The target is methylthioribose kinase from Bacillaceae.

Target sequence: MIQRFILLGEGYTDLYELFEIARTNQRRLLRLVQLDTVISGQKKSSLVVILQPAEPGKLMPLYLSLEGVYPPEEKETERYQLFEQLSHELDAPIHRLEVKPSADFNELELYFQYVIGVLRLNRFIPPLQ

Starting antibody Fv: VH: QVQLVQSGAEVKKPGASVKVSCKASGYDITQYYLHWVRQAPGQGLEWMGRIEPLLGETKYAPRLQDRVTMTRDTSTSTVYMELSSLRSEDTAVYYCARLTSSKRSPGDYWGQGTTVTVSS VL: DVVMTQSPLSLPVTLGQPASISCKSSQSLQFINGKNGLNWFQQRPGQSPRRLIYEASNRASGVPDRFSGSGSGTDFTLKISRVEAEDVGVYYCMQLFRLPLTFGQGTRLEIK

Every structure and binding effect described here is computed rather than measured.

The first mutant changes heavy Leu55 to Gln (numbering runs sequentially along each chain). This CDR-H2 leucine rests against the target's Phe124. The substitution is predicted to bind better than the starting design, and the mutant becomes the parent. Gln55 keeps the Phe124 contact, adds the target's His95 and hydrogen-bonds to its Arg96 backbone. That bond, which a leucine side chain cannot make, probably explains the gain.

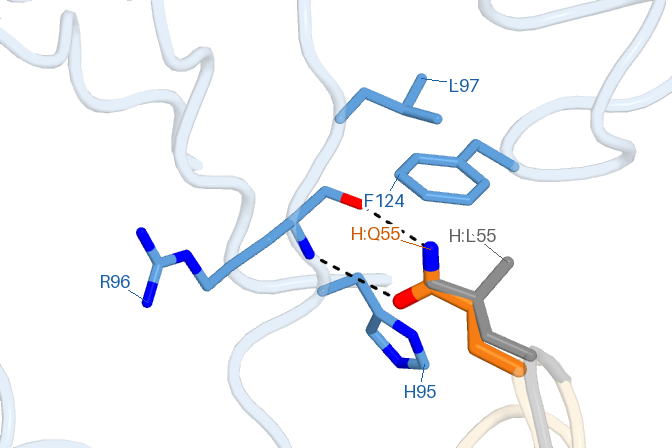
Heavy Leu55 (gray) to Gln (orange), with target His95, Arg96, Leu97 and Phe124 in blue. Each close-up shows one of several predicted models, with close polar atoms joined by dashes; the text follows the consensus of the predictions, so the two can differ.

Next comes heavy Gln31 to Leu in CDR-H1, where the glutamine lies against target Leu30. The predicted verdict is a tie, so the parent stays. Leucine covers the same residue, suggesting that this contact needs no amide. Elsewhere, heavy Arg104 loses a hydrogen bond to the target's Leu90 backbone.

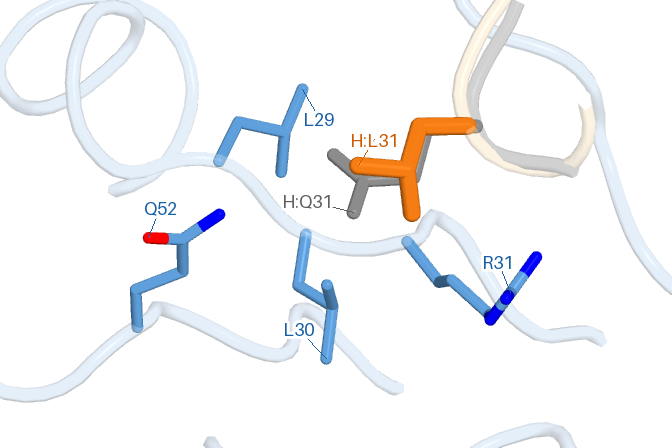
Heavy Gln31 to Leu, with target Leu29, Leu30, Arg31 and Gln52.

A double mutant pairs heavy Tyr33 to Phe with light Phe31 to Leu. The CDR-H1 tyrosine touches target Asp91, Ala92 and Pro93, and the CDR-L1 phenylalanine touches target Gln85. The computed result is a step back from the parent. Both replacements keep those contacts, but light Asn33 loses its hydrogen bond to target Glu89. Either substitution could be responsible, and neither is kept.

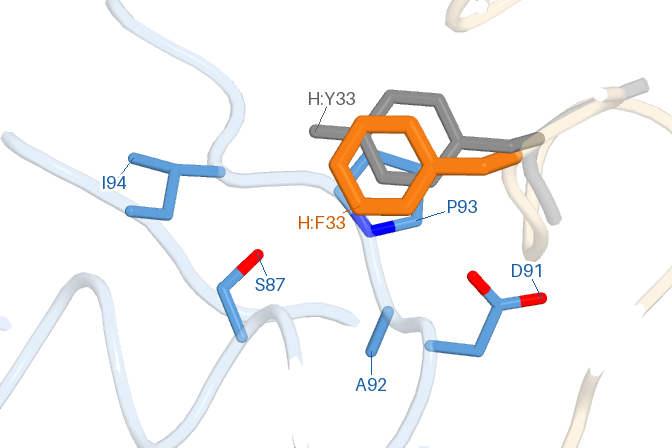
Heavy Tyr33 to Phe, with target Asp91, Ala92 and Pro93.

Heavy Gln55 to Lys replaces the amide that meets target His95, Phe124 and the Arg96 backbone. The modelled effect on binding is unfavorable. Lysine retains only Phe124, and the missing backbone hydrogen bond is a likely cause.

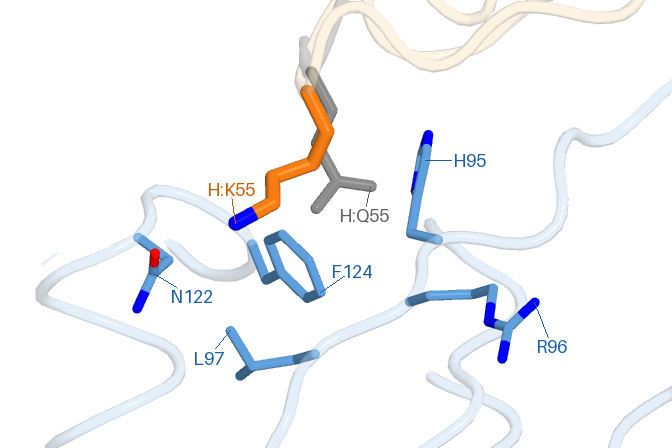
Heavy Gln55 to Lys, with target His95, Arg96 and Phe124.

Light Ile32 to Thr alters a CDR-L1 residue that touches target Glu78, Leu82 and Gln85, and whose backbone hydrogen-bonds to Gln85. Predicted binding strength holds about steady, and the parent is retained. Threonine touches only Leu82, but the heavy Arg104 backbone gains a hydrogen bond to target Gln26, which may offset the losses.

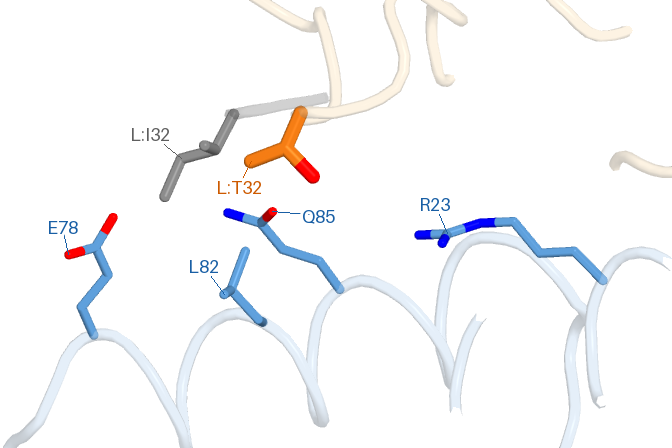
Light Ile32 to Thr, with target Arg23, Glu78, Leu82 and Gln85.

In CDR-H3, heavy Leu99 to Asn comes with heavy Arg104 to Thr. The leucine only grazes target Asp91, while the arginine lies against target Leu29 and Ala92 and hydrogen-bonds to the Leu90 and Asp91 backbones. The bottom line is poorer predicted binding. Asn99 makes a backbone hydrogen bond to Asp91, and Thr104 bonds to target Gln26. Threonine probably cannot replace arginine's long reach, though the pairing prevents blaming it alone.

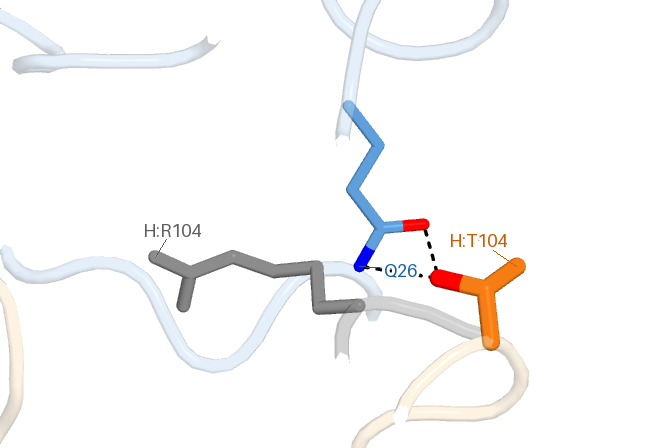
Heavy Arg104 to Thr beside target Gln26, with the old binder laid onto the new pose.

Light Phe31 to His and light Asn33 to Tyr change two CDR-L1 residues, one touching target Gln85 and the other hydrogen-bonding to target Glu89. This mutant is expected to bind on par with the parent and is not carried forward. His31 touches Gln85 and Glu89, while Tyr33 reaches target Arg23 and Leu86. The extra packing may make up for the lost hydrogen bond.

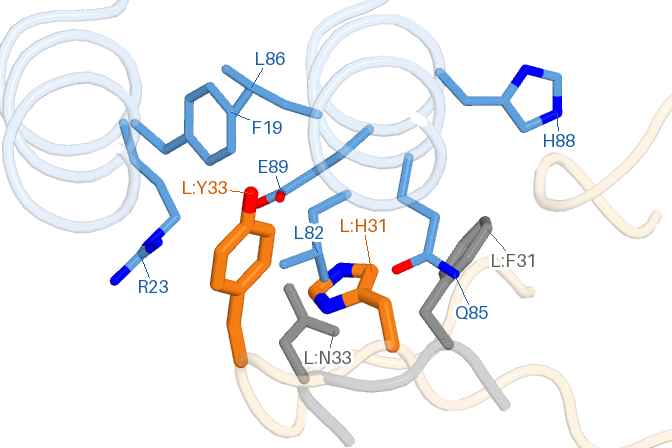
Light Phe31 to His and Asn33 to Tyr, with target Arg23, Gln85, Leu86 and Glu89.

Light Phe97 to His swaps a CDR-L3 ring that just brushes target His88. The prediction judges it inconsequential, so phenylalanine stays. Histidine is equally peripheral, which may be why. New hydrogen bonds from heavy Ser101 to the target's His88 backbone, and from the heavy Arg104 backbone to target Gln26, bring no clear benefit.

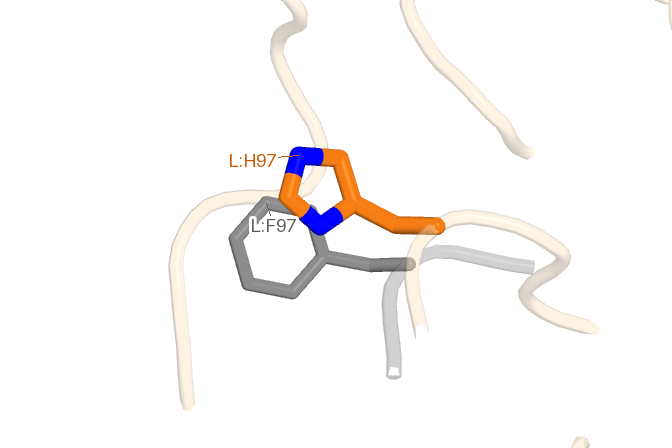
Light Phe97 to His, with no target residue close enough to draw.

Light Asn33 to Ser shortens the side chain that hydrogen-bonds to target Glu89. Computed binding improves, making this the new parent. Serine keeps that bond and also touches target Arg23. The backbones of heavy Lys103 and Arg104 now bond to target Gln26, and Arg104 trades its bond to the target's Leu90 backbone for one to Leu29's. The smaller residue may let the antibody settle more snugly.

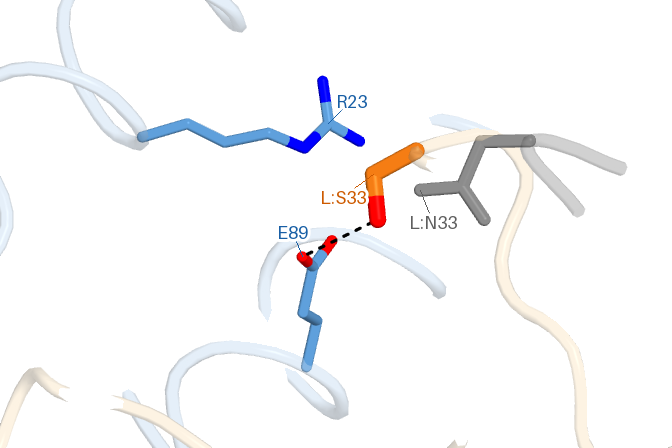
Light Asn33 to Ser, with target Arg23 and Glu89.

Heavy Glu52 to Trp changes a CDR-H2 residue that sits against target Pro93 and His95, hydrogen-bonding to the latter. The predicted effect is strongly unfavorable. No reliable bound structure emerges, so new contacts cannot be assigned. Plausibly, the bulky indole does not fit where a carboxylate met the histidine.

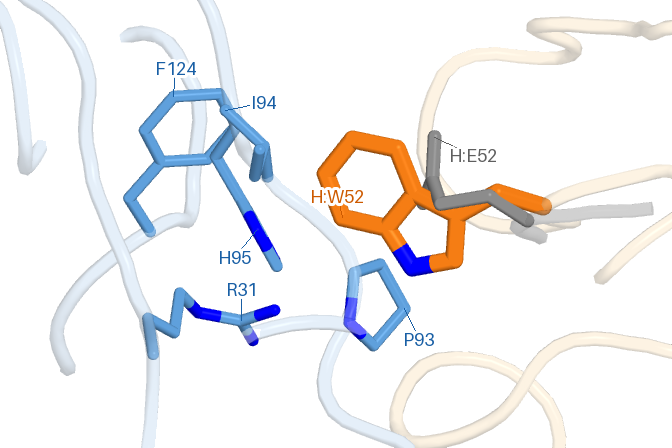
Heavy Glu52 to Trp, with target Arg31, Pro93, His95 and Phe124.

Heavy Gln31 to Asn removes one methylene from the side chain touching target Leu30. Modelled binding strength falls sharply. Asparagine leaves Leu30 and hydrogen-bonds to target Arg31, while heavy Arg104 loses its backbone bond to target Gln26. Since leucine is tolerated here, covering Leu30 seems to matter more than adding a polar contact.

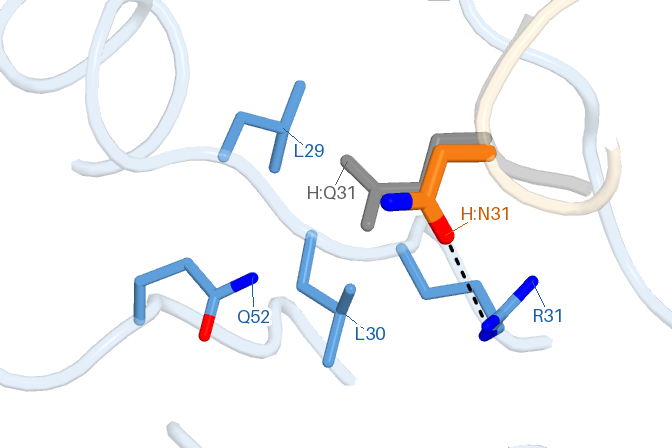
Heavy Gln31 to Asn, with target Leu29, Leu30, Arg31 and Gln52.

Next door, heavy Tyr32 to Ala removes a ring in only glancing contact with target Asp91 and Pro93. The upshot is much poorer predicted binding. Alanine still skims both, but heavy Tyr33 loses contact with Asp91 and heavy Arg104 stops packing against target Leu29, although heavy Gln55 gains a hydrogen bond to target His95. The ring may brace the neighboring loops.

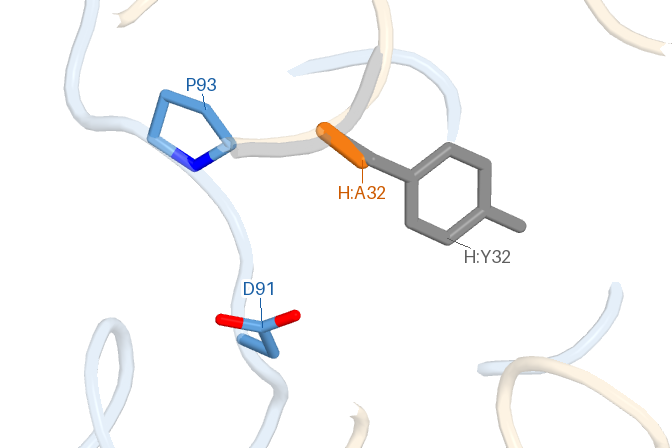
Heavy Tyr32 to Ala, with target Asp91 and Pro93.

Heavy Gln55 to Glu puts a charge on the side chain that touches target His95 and Phe124 and bonds to the Arg96 backbone. The mutant is predicted to bind far worse than the parent, and its placement is too uncertain to read contacts. Glutamate has glutamine's shape but lacks its hydrogen-bond donor, which the target backbone probably needs.

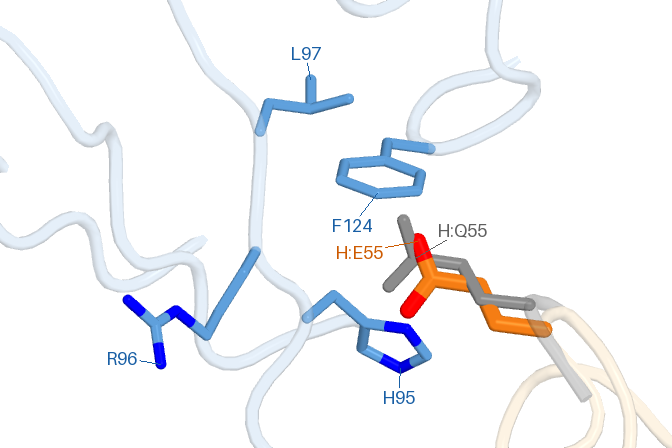
Heavy Gln55 to Glu, with target His95, Arg96, Leu97 and Phe124.

Heavy Tyr33 to Pro replaces the ring lying on target Asp91 and Pro93. The computed verdict is severely detrimental. Proline keeps only Pro93, and a new hydrogen bond from heavy Gln55 to target His95 does not compensate. Proline likely covers too little surface and may distort the binder's backbone.

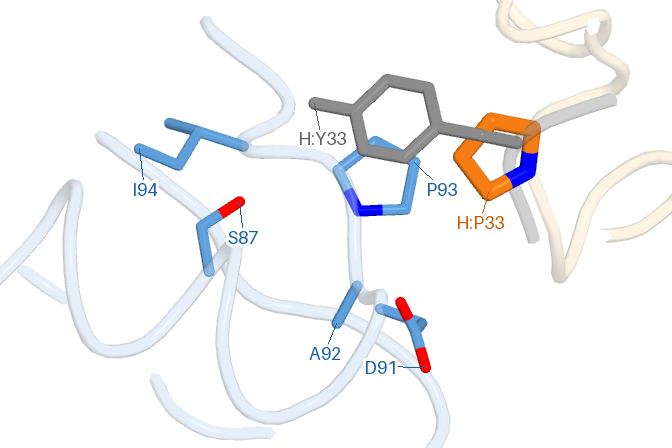
Heavy Tyr33 to Pro, with target Asp91, Ala92 and Pro93.

Heavy Glu52 to Asp is paired with heavy Lys103 to Asp. The glutamate touches target Pro93 and bonds to His95, while the CDR-H3 lysine leans on target Gln26 and bonds to it through the backbone. Predicted binding improves on the parent, and both substitutions are kept. Asp52 preserves the Pro93 contact and His95 bond. Asp103 makes backbone hydrogen bonds to target Gln26 and Arg27, plus a salt bridge with Arg27. Heavy Asp28 gains a salt bridge with target Arg31, while heavy Leu54 loses contact with Arg31 and heavy Gln55 with target Phe124. Better charge matching is a plausible reason, though neither substitution is tested alone.

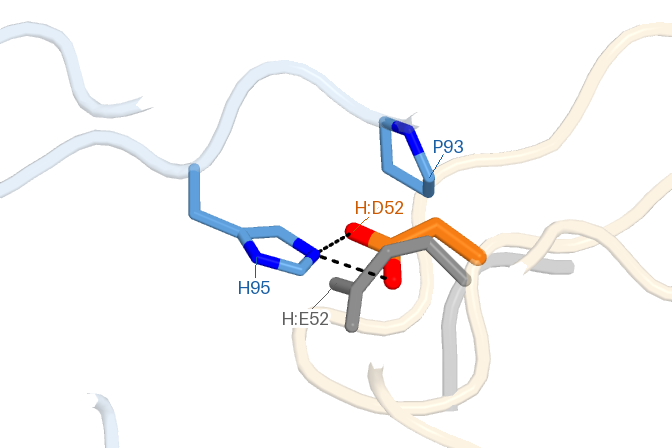
Heavy Glu52 to Asp, with target Pro93 and His95.

That mutant is the best design overall, carrying heavy Glu52 to Asp, Leu55 to Gln and Lys103 to Asp, plus light Asn33 to Ser. It is predicted to bind far better than the start, with a confidently modelled interface.

Final design: VH: QVQLVQSGAEVKKPGASVKVSCKASGYDITQYYLHWVRQAPGQGLEWMGRIDPLQGETKYAPRLQDRVTMTRDTSTSTVYMELSSLRSEDTAVYYCARLTSSDRSPGDYWGQGTTVTVSS VL: DVVMTQSPLSLPVTLGQPASISCKSSQSLQFISGKNGLNWFQQRPGQSPRRLIYEASNRASGVPDRFSGSGSGTDFTLKISRVEAEDVGVYYCMQLFRLPLTFGQGTRLEIK

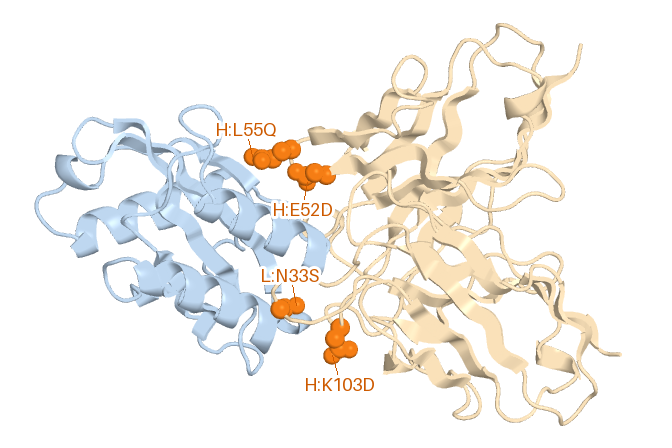
The final complex, with the target pale blue, the binder pale orange and the changed side chains as orange spheres.

For this target, the predictions favor a heavy chain that meets the His95 and Arg96 strand with modest polar side chains: an acid at 52 for the histidine, and a neutral amide at 55 for the backbone. They favor packing on target Leu30 from heavy 31, with Gln or Leu, and keeping the tyrosines at heavy 32 and 33 beside the target's Asp91 to Pro93 loop. Paired substitutions suggest, less firmly, an acid at heavy 103 facing target Arg27 and a long arginine at heavy 104. On the light chain, a small hydrogen-bonding residue at 33 suits target Glu89, while 32 and 97 tolerate the substitutions tried.

The predictions argue against great bulk at heavy 52, either charge at heavy 55, asparagine at heavy 31, and stripping the aromatic rings from heavy 32 or 33, even where a ring makes little direct contact.